Mutating a nanobody against an HPr family phosphocarrier protein

The nanobody covers a surface made largely of β-strands on its target, an HPr family phosphocarrier protein from Eubacteriales. The site takes in the N-terminus, nearby loops and a small part of a helix, and it mixes hydrophobic side chains with charged ones.

Target sequence: MIVKPITFPNHQPLNRTLAAQVVQTASRFDARVMIRRHQKVVNAKSMLGLLSLDADEQNEMFLVCDGADEEAASAAVLPFFEA

Starting nanobody: QVQLQESGGGLVQAGGSLTLSCAVSGLTSSVVAMGWFRQAPGKEREFVAAIFDIGDKTYYTDSVKGRFTISRDNAKNTVFLQMNSLKPEDTAVYYCAALEVTGTVRVGRLEDYNYWGQGTQVTVSS

The two are predicted to dock like this:
Amino acid sequence: MIVKPITFPNHQPLNRTLAAQVVQTASRFDARVMIRRHQKVVNAKSMLGLLSLDADEQNEMFLVCDGADEEAASAAVLPFFEA
Amino acid sequence: QVQLQESGGGLVQAGGSLTLSCAVSGLTSSVVAMGWFRQAPGKEREFVAAIFDIGDKTYYTDSVKGRFTISRDNAKNTVFLQMNSLKPEDTAVYYCAALEVTGTVRVGRLEDYNYWGQGTQVTVSS
């Protein structure tokens, strides 16, 4: 399991276009790709999960990748969240 | 601010069982995992087990898999290591550790753990 701190680009929640790109990118990998926010974990391979994330600047958010290709998965998904 | 205190170590015969406890205080939302490490005399500290803060996903080094169980009780702010079928090679000082995300971190990687307890001695006699 690899974990990285992340933020929304421009402190804005993902729109449907960006969320679809994240889902498509994350879905290339066998690893579980998740976003942890406080006590919740959402699946980055799910549009519904990603669109449920709000832009709360006081809440830390983490990219979590777990699986054999976790390093590649994290490297591919991370750019969507590093503004 | 994060404080970790291990307890429950001692002397036990091979084949026996022991439960270690780690009392935890001062955790922040950036702490994503708790782990157990051990160090035998003259050897490097090594990963034993870890538990992720959400979903209770657990990780074990191969030599303890099936014999050791990591768990936690959030109501008591305590992390446990249940050690069964103990062997003389399990003799070590056992350390509780916390993984705070300050950059890229990996759950099984010693160097990424930021907070450590003082350790508790476990001695397994043949």

Residues are numbered sequentially along each chain, not by an antibody scheme. At the start, the binder's CDR1 lies by target R36 and E60, CDR2 reaches target M1, R36, V64 and D66, and CDR3 runs along the target's N-terminal segment, pairing backbone to backbone with M1 and V3. All structures and changes in binding described here are computed predictions, not experimental observations. Each variant is made from the best design so far and compared with it.

Variant 1. V105I underperforms the starting design by a wide margin in silico. Binder V105, in CDR3, rests against target V3 and shares a backbone hydrogen bond with it. With isoleucine, the nanobody can no longer be placed reliably on the target. The mutation adds only a methylene group, so there may be little room beside the paired backbones.

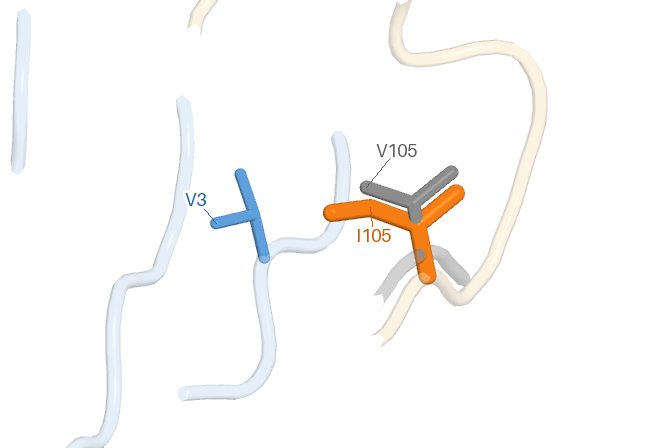
V105I beside target V3, with the old side chain in gray, the new one in orange and the target in blue. Each close-up shows one of several predicted models, with close polar atoms joined by dashes; some don't hold up in repeat predictions, and the text doesn't count them.

Variant 2. With S30I, Y59F and T104D, the modelled interface deteriorates sharply, and no dependable complex emerges. The first two mutations remove hydroxyl groups from residues that hydrogen-bond to target E60 and D66, respectively. The third puts a charge where threonine lies against target I2 and K4. Any of them could be responsible.

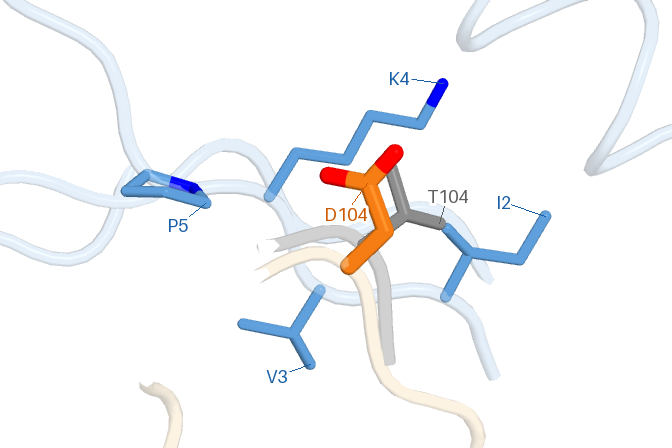
T104D with target I2, V3, K4 and P5.

Variant 3. D53A and K57R together underperform badly in silico, leaving the binding mode uncertain. In CDR2, binder D53 forms a salt bridge with target R36, which alanine cannot do. Binder K57 pairs with target D66 but also lies near the like charge of target R32, and arginine would retain that possible repulsion in a bulkier form.

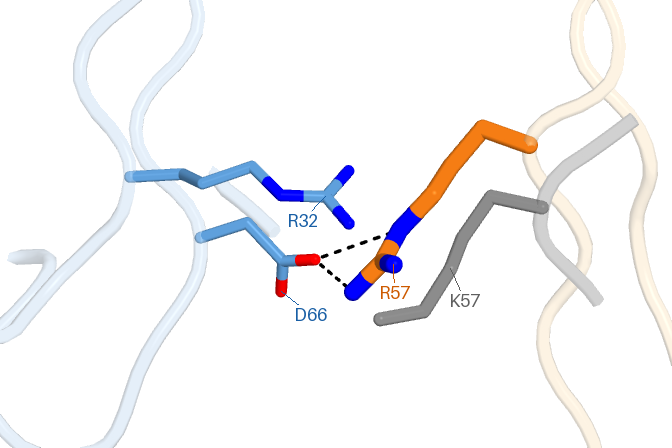
K57R with target R32 and D66.

Variant 4. R106E makes the modelled interface deteriorate severely. Binder R106 lies against target I2 and forms a salt bridge with target E71. The variant has no reliable placement, plausibly because reversing the charge turns attraction to E71 into repulsion.

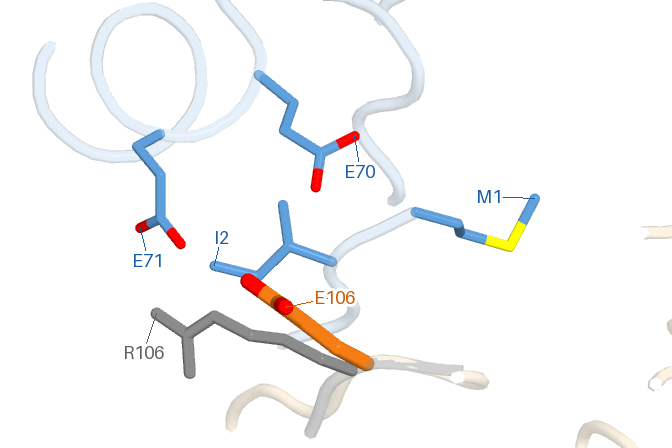
R106E, overlaid on the earlier design's pose, with target M1, I2, E70 and E71.

Variant 5. The combination of V32G, D53S and V105Q underperforms heavily in silico. Glycine removes the side chain that touches target R36, serine gives up the salt bridge to that same arginine, and glutamine brings a longer, polar group next to target V3. No trustworthy structure results, so these costs are inferred from the old contacts.

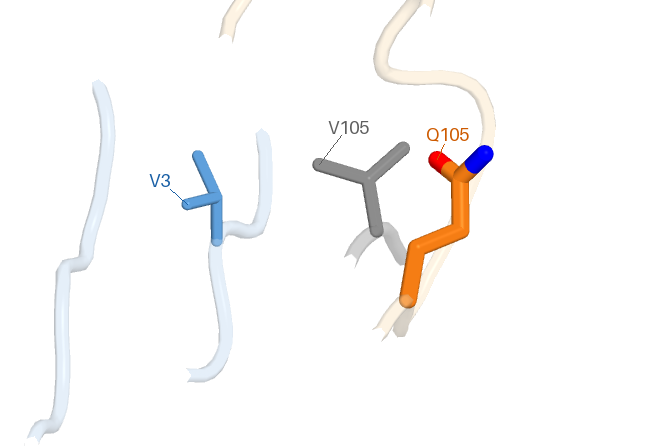
V105Q beside target V3.

Variant 6. Under D53E and V107T, the modelled interface deteriorates greatly, with no clear docking arrangement. Glutamate keeps the charge that pairs with target R36 but carries it farther from the backbone. Threonine keeps the shape of valine but sets a hydroxyl by the hydrophobic target M1. Even conservative mutations can evidently be costly, though their separate effects are unknown.

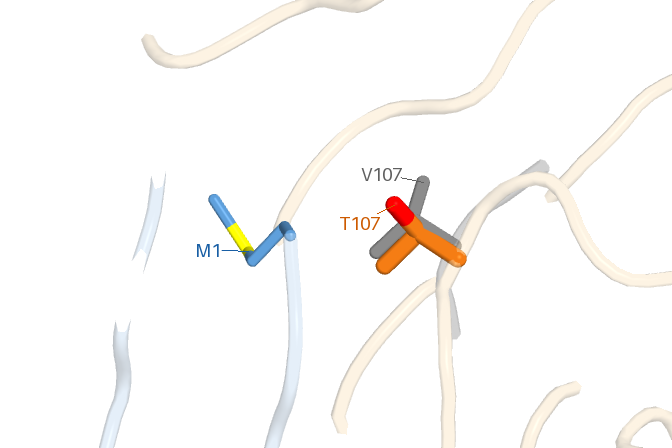
V107T beside target M1.

Variant 7. S30A performs about the same in silico as the starting design, which remains the best design so far. Binder S30 hydrogen-bonds to target E60, whereas alanine only grazes E60 and F62. That bond seems to contribute little, perhaps because water can satisfy the same groups.

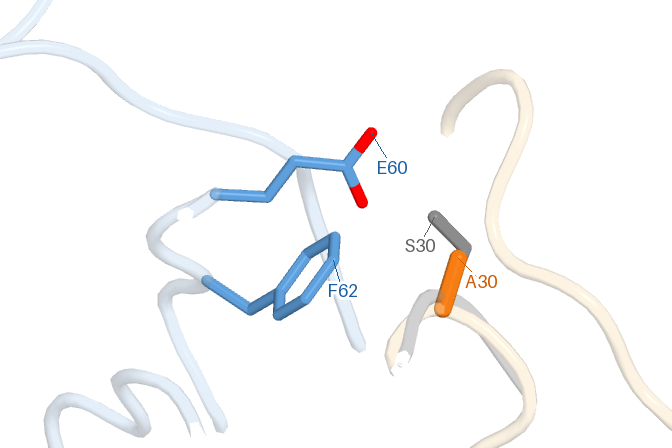
S30A with target E60 and F62.

Variant 8. With S30R and F52P, the modelled interface improves. Binder R30 lies along target E60 and replaces serine's hydrogen bond with a salt bridge. Binder P52 keeps phenylalanine's contact with target M1 but gives up V64. Meanwhile, binder I54 picks up V64 and leaves target Q39, and binder V32 shifts from target R36 to V3. The new charge pair is a plausible source of the gain, but so is the repacking. Both mutations are carried forward.

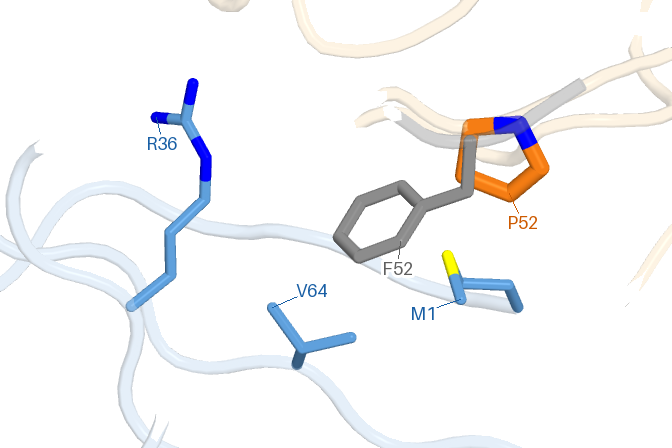
F52P with target M1, R36 and V64.

Variant 9. Adding V32I, Y59F and R106Y outperforms the best design so far in silico. Binder I32 reaches target R36, where valine touched V3. Binder F59 exchanges a hydrogen bond to target D66 for packing against M1 and D66. Binder Y106 loses the salt bridge to target E71, yet rests on both I2 and E71 and hydrogen-bonds to the latter. A positive charge is thus dispensable here, at least in this combination. All three mutations are kept, including Y59F, which fared poorly in different company in variant 2.

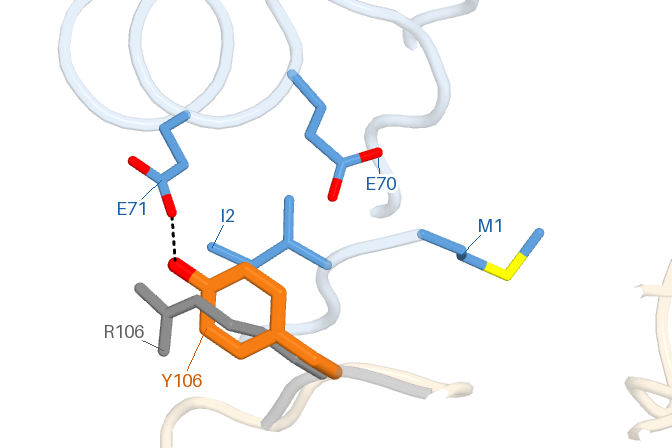
R106Y with target M1, I2, E70 and E71.

Variant 10. S29W improves the modelled interface greatly. Binder S29 offers just a backbone hydrogen bond to target R36. Tryptophan preserves it and spreads its broad ring over target R37, H38, E60 and F62, probably burying surface that serine cannot reach. Elsewhere, binder I32 gains target V3 and F62, and binder I54 gains M34, while packing is lost between binder K57 and target D66 and between binder V101 and target P5. As the only mutation, S29W earns the credit and is carried forward.

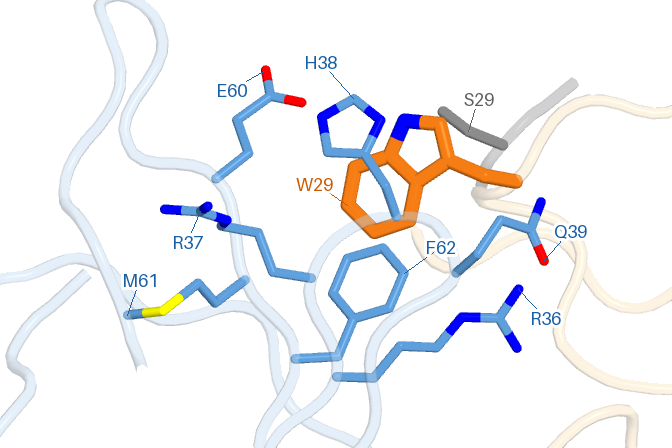
S29W with target residues including R36, R37, H38, E60 and F62.

Variant 11. D53W, F59M and V101Y together underperform severely in silico, and the nanobody's position becomes uncertain. Tryptophan removes the charge facing target R36, methionine replaces the ring against target M1 and D66, and tyrosine adds bulk where valine meets target V3 and F62. Lost charge pairing and crowding are both possible causes.

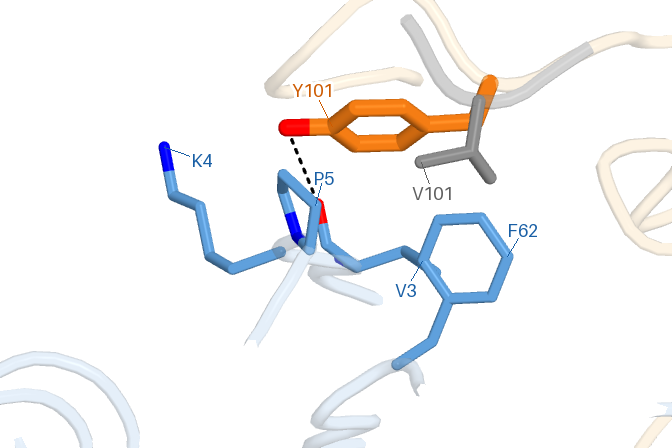
V101Y with target V3, K4, P5 and F62.

Variant 12. K57N and F59R leave the modelled interface about as good as before. The salt bridge to target D66 passes from binder position 57 to R59, while N57 hydrogen-bonds to the same aspartate. The packing made by F59 disappears, and binder W29 gains some against target R36. D66 appears to accept different arrangements of partners, but neither mutation is retained.

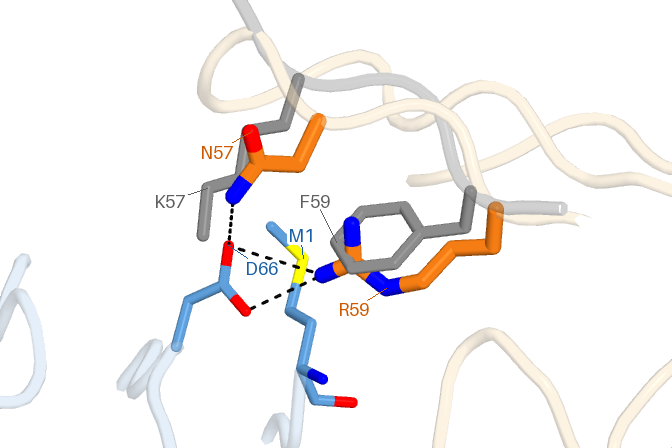
F59R and K57N with target M1 and D66.

Variant 13. With R30L, I54F and Y106I, the modelled interface deteriorates sharply. Binder L30 makes no lasting contact, where arginine paired with target E60 and touched F62. Binder F54 trades target M34 for M1, and binder I106 keeps target I2 but loses E71. Binder W29 also loses its backbone bond to target R36 and its contact with R37, and binder I32 leaves R36. Renewed packing by binder K57 and V101 apparently cannot offset these losses.

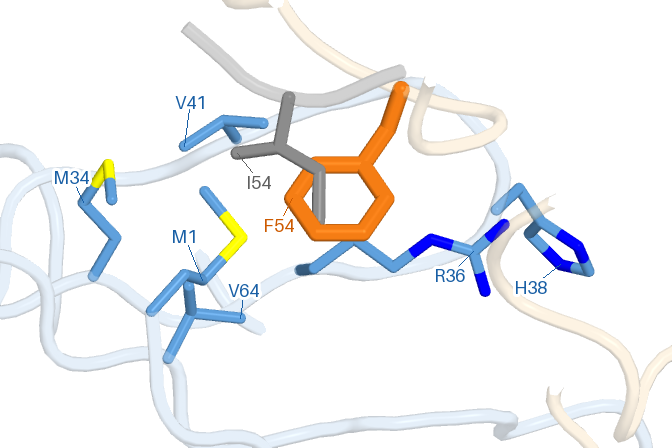
I54F with target M1, M34, R36, H38, V41 and V64.

Variant 14. The set P52S, V105T and V107D underperforms by a wide margin in silico and yields no reliable complex. Each mutation makes a nonpolar contact polar or charged: binder P52 and V107 rest on target M1, and V105 on target V3. Burying such groups without suitable partners would be expected to weaken binding.

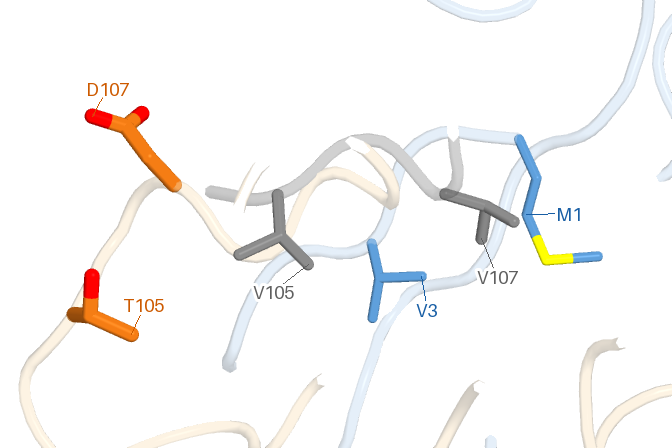
V105T and V107D, overlaid on the earlier design's pose, with target M1 and V3.

Variant 15. W29D with V105T makes the modelled interface deteriorate. Binder D29 keeps the backbone bond to target R36, adds a salt bridge to it and hydrogen-bonds to target H38, but the tryptophan's packing is gone. Binder T105 likewise keeps its backbone bond to target V3 without packing there. Among other shifts, binder R30 and I32 lose target F62. The new polar bonds seem to be worth less than the lost packing.

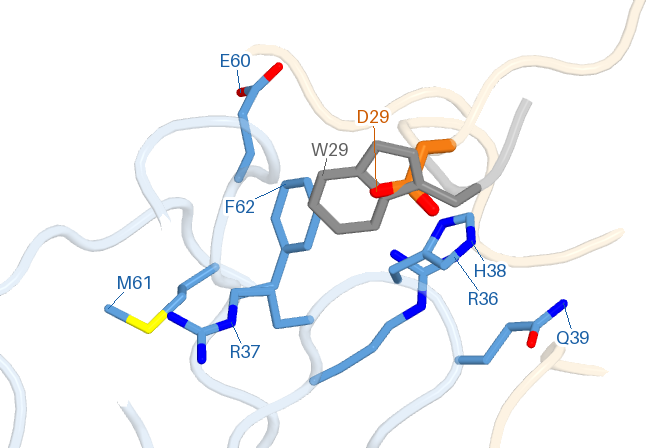
W29D with target residues including R36, R37, H38, E60 and F62.

Variant 16. Combining R30E, D56S and V101Y underperforms heavily in silico, with no well-defined binding mode. Glutamate places a negative charge by target E60, serine removes the salt bridge from binder D56 to target R32, and tyrosine enlarges the side chain by target V3 and F62. V101Y also features in variant 11, but neither variant isolates it.

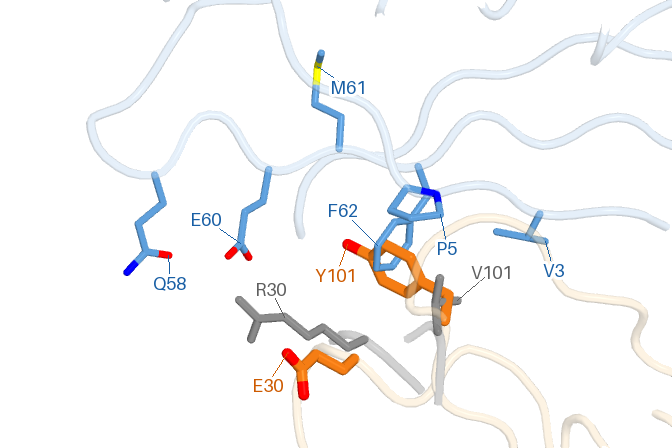
V101Y and R30E, overlaid on the earlier design's pose, with target residues including V3, P5, E60 and F62.

Variant 17. With T104W and Y106W, the modelled interface deteriorates greatly. Binder W104 keeps target I2 and K4 and also reaches L78, and binder V101 regains target P5. Binder W106 stays on I2 but loses both the packing and the hydrogen bond with target E71. That loss, shared with variant 13, may matter more than the added contacts.

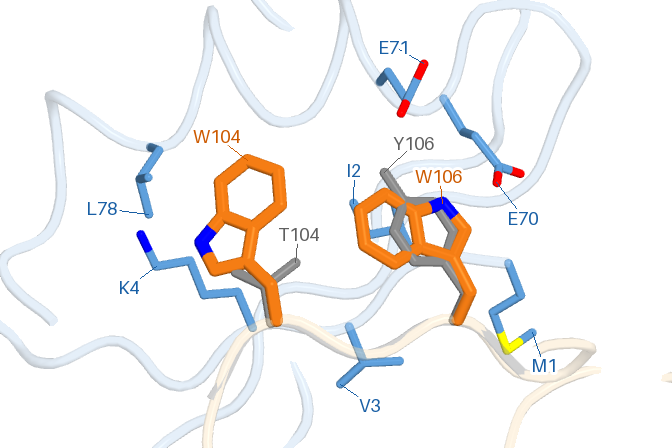
T104W and Y106W with target residues including I2, K4, E71 and L78.

Variant 18. D53T, D56W and T104M together underperform in silico. Binder T53 has a hydrogen bond to target R36 in place of a salt bridge. Binder W56 gives up the salt bridge to target R32, instead lying against M1, R32, M34 and V64 and hydrogen-bonding to D66. Binder M104 touches target I2 and K4, as threonine did. Binder I54 loses M34 and V64, and binder I32 loses R36, so the tryptophan may partly displace existing packing while charge pairing suffers.

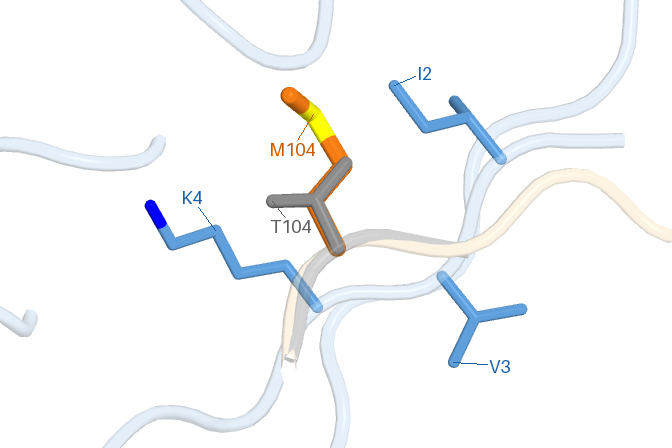
T104M with target I2, V3 and K4.

The best design overall is variant 10, which carries S29W, S30R, V32I, F52P, Y59F and R106Y. It far outperforms the starting nanobody in silico, and its interface is predicted with confidence.

Final nanobody: QVQLQESGGGLVQAGGSLTLSCAVSGLTWRVIAMGWFRQAPGKEREFVAAIPDIGDKTFYTDSVKGRFTISRDNAKNTVFLQMNSLKPEDTAVYYCAALEVTGTVYVGRLEDYNYWGQGTQVTVSS

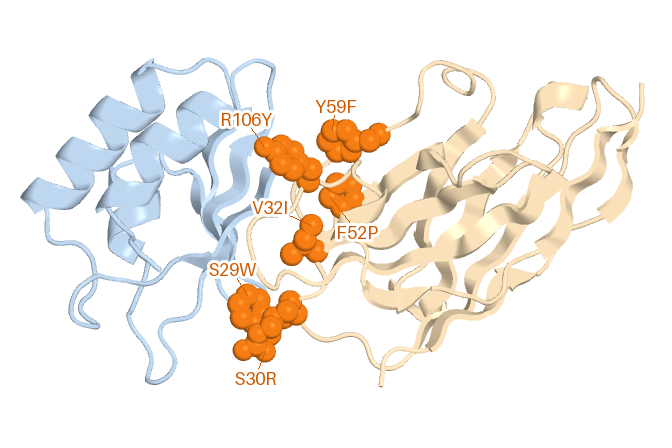
The whole final complex, with the target in pale blue, the binder in pale orange and the side chains that differ from the start as orange spheres.

Against this target, the predictions favor broad packing supported by matched charges. In CDR1, the clearest gain comes from a large aromatic at binder position 29, covering target R37, H38, E60 and F62. Arginine at 30, facing E60, and isoleucine at 32, against target V3, R36 and F62, are also favored, though only as parts of combinations.

In CDR2, the predictions favor nonpolar side chains at 52, 54 and 59 over target M1, M34, V41 and V64, with aspartates at 53 and 56 opposite target R36 and R32. Every variant that replaces either aspartate underperforms, although each also carries other mutations. A positive partner for target D66 can come from position 57 or 59.

In CDR3, they favor keeping the backbone pairing with target M1 and V3, with compact valines at 101, 105 and 107, threonine at 104, and a residue such as tyrosine at 106 that engages both target I2 and E71. The best-supported things to avoid are a negative charge at 106 and extra bulk at 105. The combined mutations also argue, less directly, against an acid facing E60, polar replacements for the CDR3 valines and large rings at 101 or 104.